User: The target is the bacterial ribonuclease VapC: MPRMSARAFIDSNIVLYLLSADVTKADRAEAVIAAGGVVSVQVLNEVTNVARRKLRMAWAETDELIAGLRSACAVEPLTLQTHDTGRRLAARYGLSVYAAMIASAALLAGCDRLFSEDMQHGLLLDRQLRVCNPFIAPS

The starting minibinder is: NKVQEYKDNYENLARRREAAVANFVEVYEALQEARAAGGSPANRERVEELEVALSLATAIVLLLHFRMGLTLVMLAEEIERRRATGEPN

The predicted pose of the binder on its target:
Amino acid sequence: MPRMSARAFIDSNIVLYLLSADVTKADRAEAVIAAGGVVSVQVLNEVTNVARRKLRMAWAETDELIAGLRSACAVEPLTLQTHDTGRRLAARYGLSVYAAMIASAALLAGCDRLFSEDMQHGLLLDRQLRVCNPFIAPS
Amino acid sequence: NKVQEYKDNYENLARRREAAVANFVEVYEALQEARAAGGSPANRERVEELEVALSLATAIVLLLHFRMGLTLVMLAEEIERRRATGEPN
């Protein structure tokens, strides 16, 4: 079995910046995804929903986006353990339920970083998972 | 103007996609050579690394292709908005 390096989990809000008219953010989102990582089924579902319902994309274009994501990323399933761990994280860290479920999937996938705009940059969850907002300028 | 900005972005994405396809071909060819080279532990590790690299190279091409299509949709929408409001393209 090959030894995998520590991996980054990518939240749906980062992926959705591929769809932005803001070229700088779209380029940054692309770079994050192209480095590879992990997404959950929840991320795929949310990206599909936004592409279809809010942007009215045809299925052909939606499928193309999902294929690109799946080519770059491993996909973490949603399980009862994901949900239970997510409720614990929400309670302990004061996260929204949605953010906590994403963070739970990242922890269970063994990731050491979570790319997200919706949580505080630099937050460390369970001494393992560091939240990184890729759109914050370096200081 | 926004029409020119979308055209410029489309051209930039197209150049990047051309480079990404060239990189895909290089990785694909390297993988074929590694698969033909035999089963040493070092070579099996190289094959696995190249399989990951090929997946990433594929993703970059697909994502750039997707963004080019989206940019054309945005361009068309801006042309139509300008026509409806009387602005020149």

All structures and outcomes here come from computational prediction, with nothing measured in a lab.

The first mutant is L63Y, in binder helix 2, where leucine touches target I33 and G68. What happens?

Advisor: Predicted affinity falls sharply, so the start remains the working design. Tyrosine meets target L18 and hydrogen-bonds to E30, while the binder shifts off target A72. The large polar ring probably fits poorly in this nonpolar spot.

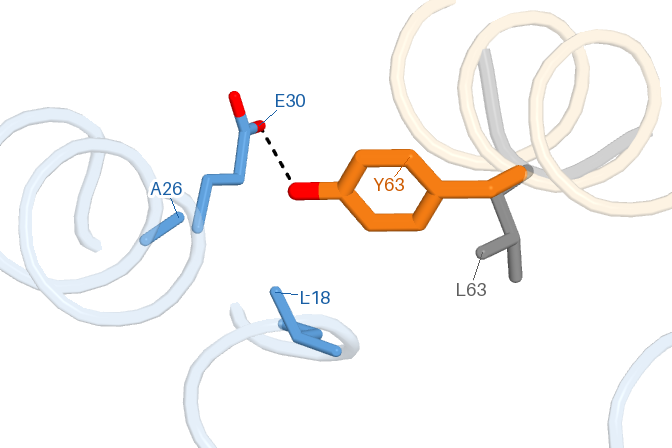
L63Y near target L18, A26 and E30, with the old side chain gray, the new one orange and target residues blue. Throughout, dashed lines are the polar contacts of just the one model drawn; a bond that most other predictions lack is treated as absent in the text.

User: What about N9Y in helix 1, where asparagine rests against target V23?

Advisor: It is predicted to impair binding. Tyrosine touches the same V23, so the contacts offer no explanation.

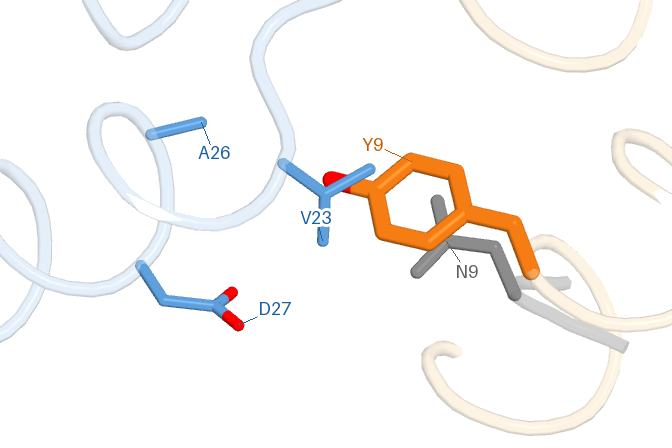
N9Y beside target V23, A26 and D27.

User: Binder R16, in helix 1, forms salt bridges with target D27 and E30, and binder L64, in helix 2, touches that E30. How does R16K with L64R fare?

Advisor: The modelled interface deteriorates badly. Lysine bridges only to D27, while the new arginine pairs with E30. One arginine spanning both acids may work better, though neither change is tested alone.

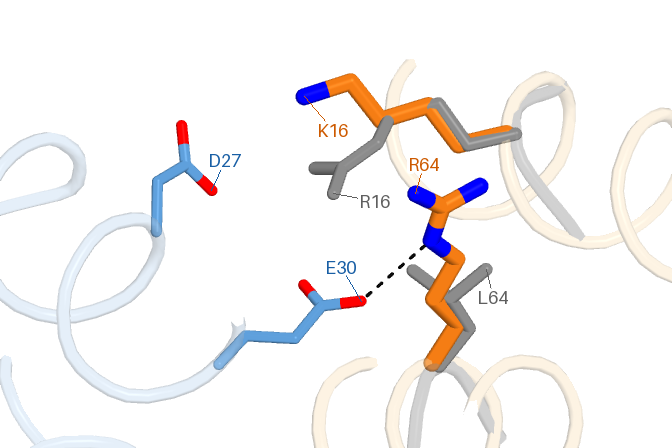
R16K and L64R with target D27 and E30.

User: And L63F, replacing the leucine against target I33 and G68?

Advisor: Predicted affinity is much lower. Phenylalanine keeps both partners and adds target L18, L65 and L69, but binder A59 and L62 each lose a contact. The ring may be too bulky for its neighbors to sit properly.

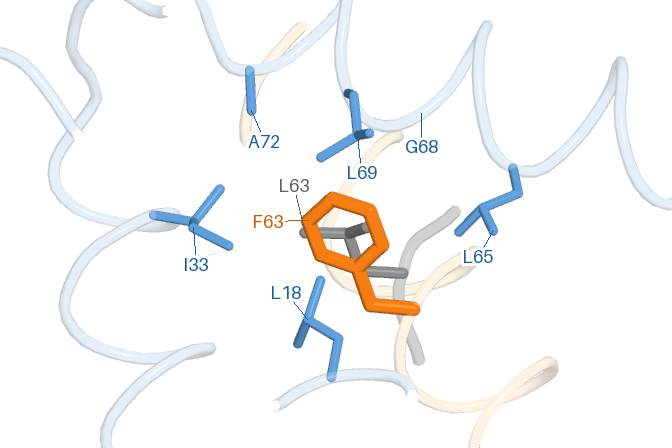
L63F among target L18, I33, L65, G68, L69 and A72.

User: Binder F66, in helix 2, lies against target L19, M57, E61 and L65. What does F66T do?

Advisor: The modelled interface improves, and F66T enters the working design. Threonine retains only target L65, but binder L62 gains target E64, and binder L63 and R67 reach target L18. A smaller side chain seems to let the helix settle.

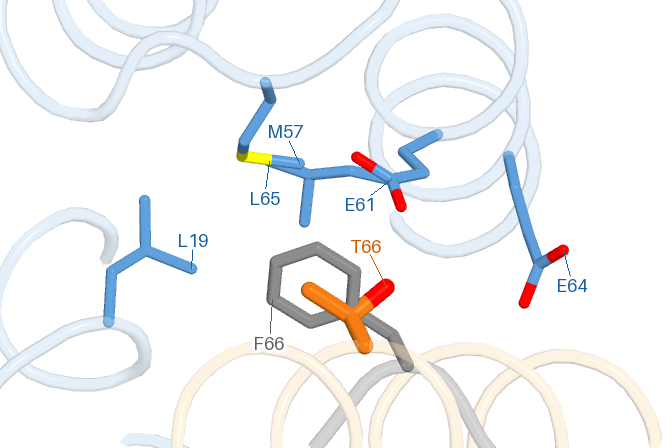
F66T with target L19, M57, E61, E64 and L65.

User: What of S55Y, where the helix 2 serine only grazes target S71 and A72?

Advisor: Predicted affinity hardly moves, so serine stays. Tyrosine contacts target M1, P2 and S71, with a backbone hydrogen bond to S71. The target's chain end may be too flexible to offer much.

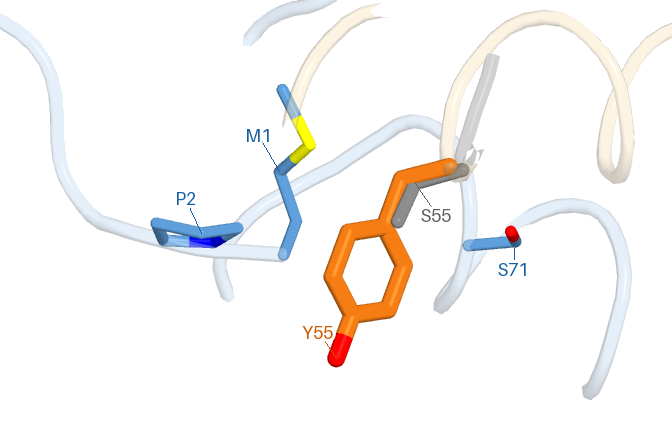
S55Y near target M1, P2 and S71.

User: Binder H65, in helix 2, touches and hydrogen-bonds to target E64. How does H65R compare?

Advisor: It is predicted to impair binding severely. Arginine forms a salt bridge with target E61 instead, and the binder shifts, losing contacts with target S71 and A72. The longer side chain may pull the helix out of register.

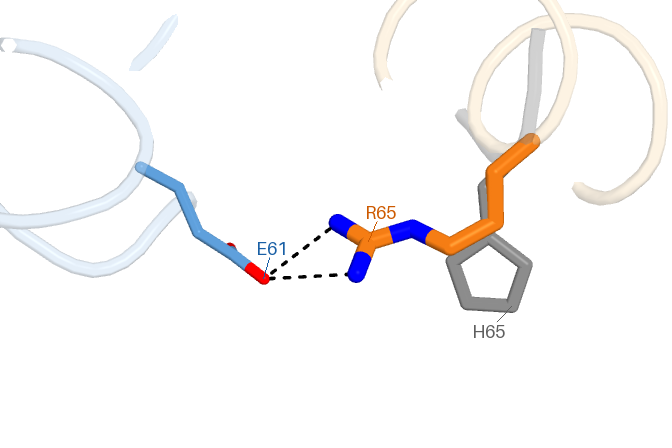
H65R with target E61.

User: Binder A59, in helix 2, sits against target S71 and A72. What follows from A59N?

Advisor: Predicted affinity falls. Asparagine keeps A72, touches target A34 and hydrogen-bonds to its backbone, but the binder moves. There is probably little room here beyond a methyl group.

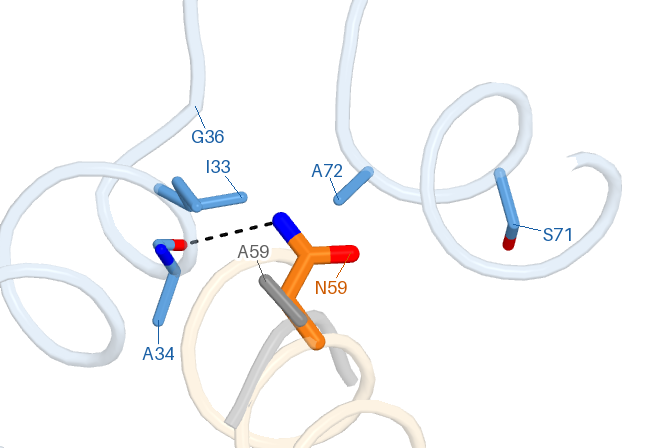
A59N among target I33, A34, G36, S71 and A72.

User: Suppose A59Q replaces that alanine while L62P replaces the helix 2 leucine touching target E64, A67 and G68?

Advisor: The modelled interface deteriorates markedly. Glutamine contacts target A34 and A72, hydrogen-bonding to the latter's backbone, while proline finds no lasting partner. Crowding, lost packing and proline's tendency to break helices could all contribute.

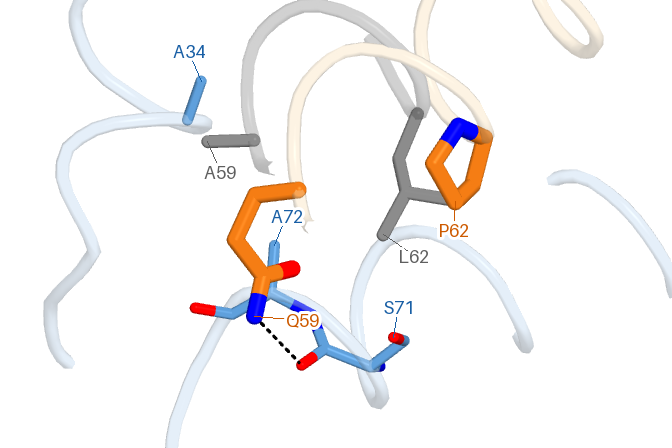
A59Q and L62P with target A34, S71 and A72.

User: Further along helix 2, binder M74 touches target A21. What about M74W?

Advisor: Predicted affinity rises, and M74W joins F66T in the working design. Tryptophan covers target L19, S20 and A21. Its broad ring likely buries more surface where the target's helix runs into a loop.

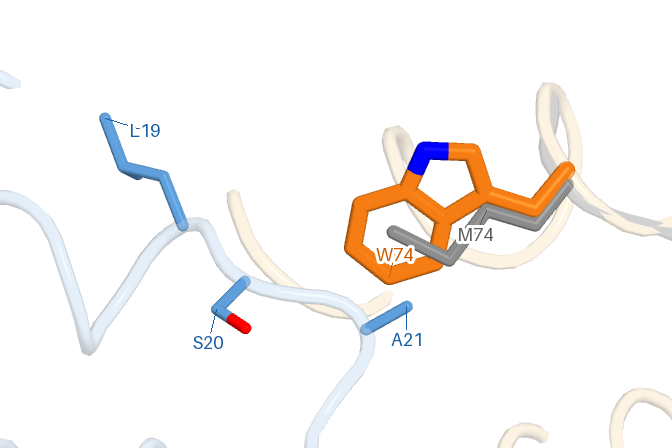
M74W beside target L19, S20 and A21.

User: And E33A, at a helix 1 glutamate with no persistent target contact?

Advisor: The modelled interface is essentially unchanged, and glutamate stays. Alanine has no partner either, as expected away from the binding face.

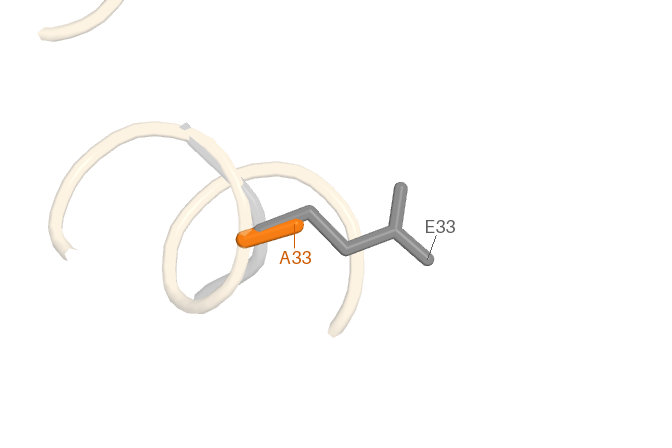
E33A, with no target residue near enough to draw.

User: What does R16E do to the position that pairs with target D27 and E30?

Advisor: Predicted affinity falls steeply. Both salt bridges from this position vanish, and glutamate sits close to E30, where like charges presumably repel.

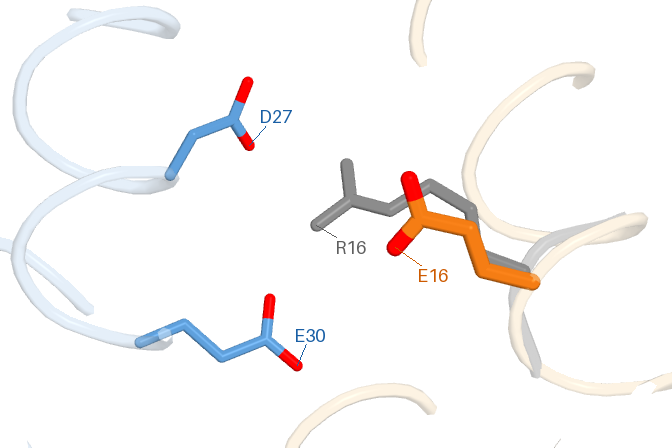
R16E with target D27 and E30.

User: Binder T66 touches target L65. With the tryptophan now present, how does T66F fare?

Advisor: Predicted affinity is far lower. Phenylalanine regains target L19 and M57, but binder L62 loses target E64, and binder L63 and R67 lose target L18. This supports the idea that bulk here holds the neighbors away.

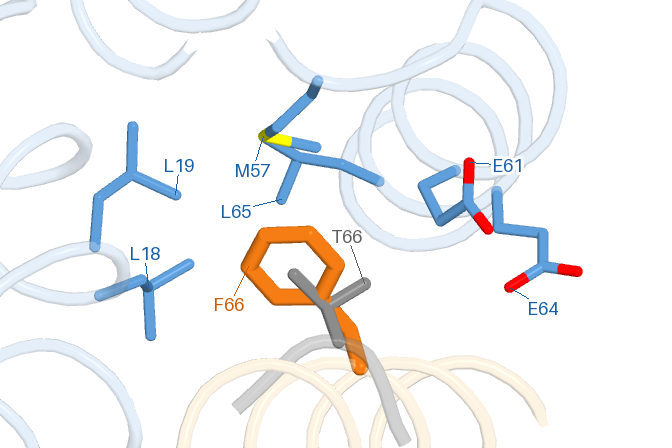
T66F among target L18, L19, M57, E61, E64 and L65.

User: What about A59K, at the alanine facing target S71 and A72?

Advisor: The modelled interface deteriorates greatly. The binder cannot be placed reliably, so its contacts are unknown. Lysine may simply be too long for this space.

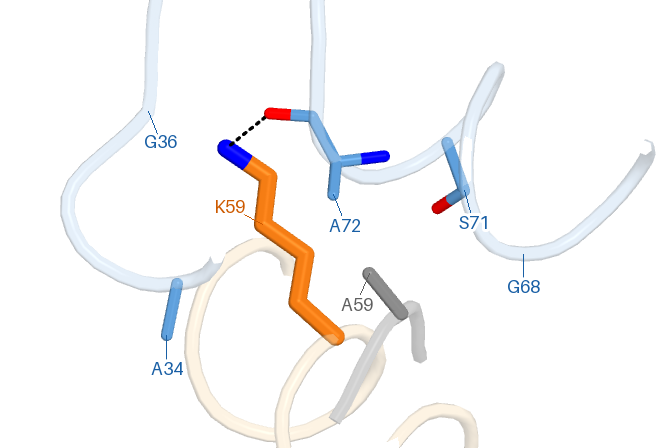
A59K with target A34, G36, G68, S71 and A72.

User: Binder R16 bridges target D27 and E30, and binder H65 hydrogen-bonds to target E64. What happens with R16Y plus H65Y?

Advisor: Together they are predicted to impair binding heavily, and no trustworthy arrangement emerges. Losing the arginine's charge is a plausible cause, but the two effects cannot be separated.

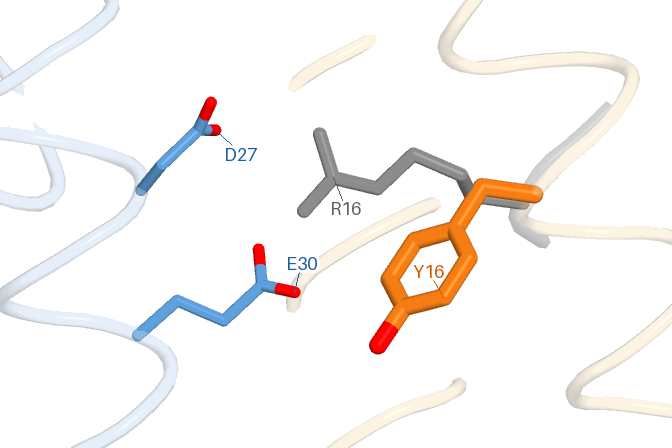
R16Y with target D27 and E30.

User: Binder V25, in helix 1, has no stable target partner, while binder I60, in helix 2, touches target A34. How about V25E with I60L?

Advisor: Predicted affinity is higher, and the working design takes both. Leucine lies against target E30, while the glutamate stays off the interface. Leucine may fit better, and both new residues favor helices more than the beta-branched ones they replace, but neither can be credited alone.

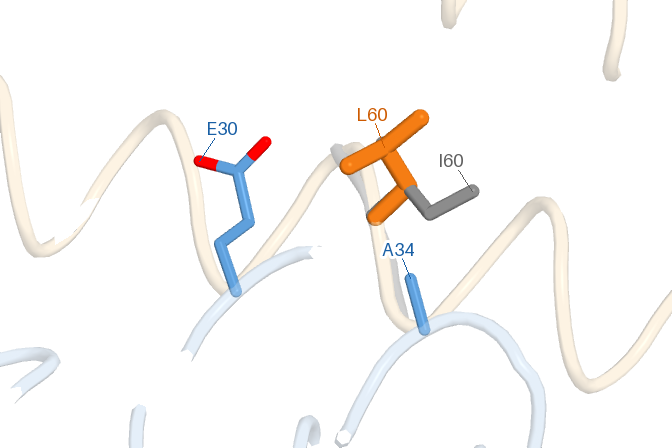
I60L near target E30 and A34.

User: Binder L63 touches target L18, I33 and G68. One turn on, binder R67 touches target L18, A26 and D27 and forms salt bridges with D27 and E30. What do L63F and R67Y do?

Advisor: Predicted affinity falls a long way. The binder docks differently, with phenylalanine on target L19, L55 and M57, and tyrosine on target S20 and L55. L63F was already unfavorable alone, and the lost salt bridges probably add to the cost.

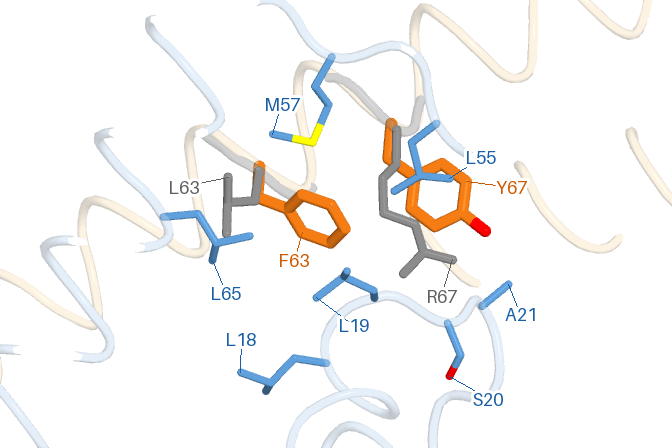
L63F and R67Y among target L18, L19, S20, A21, L55, M57 and L65.

User: And R16V, replacing the helix 1 arginine that spans target D27 and E30?

Advisor: It is predicted to impair binding strongly, leaving the binder's placement uncertain. Valine is short and uncharged, and every mutant at this position is consistent with a need for arginine's reach and charge.

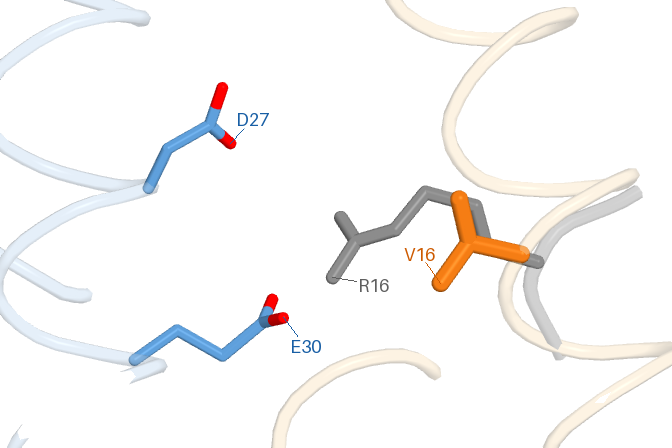
R16V with target D27 and E30.

User: Which design is best overall, and what does this target want?

Advisor: The best carries V25E, I60L, F66T and M74W, with far higher predicted affinity than the start and a confidently modelled interface: NKVQEYKDNYENLARRREAAVANFEEVYEALQEARAAGGSPANRERVEELEVALSLATALVLLLHTRMGLTLVWLAEEIERRRATGEPN

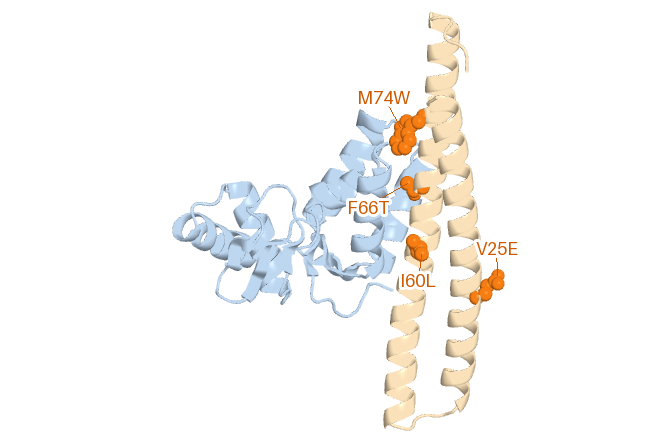
The whole final complex, with the target pale blue, the binder pale orange and side chains differing from the start as orange spheres.

The predictions favor arginines at binder positions 16 and 67, facing target D27 and E30, and histidine at 65 to hydrogen-bond with target E64. Helix 2 supplies the packing through leucines at 56, 60, 62, 63, 64 and 70, with T58 against target S71.

Size preferences are local: alanine at binder 59 against target S71 and A72, a compact threonine at binder 66, and a broad tryptophan at binder 74 over target L19 to A21. The predictions argue against aromatic rings at binder 63 or 66, larger residues at 59, arginine at 65, replacing R16 and, more tentatively, proline at 62. Extra contacts at one position seem to help little when they cost its neighbors theirs.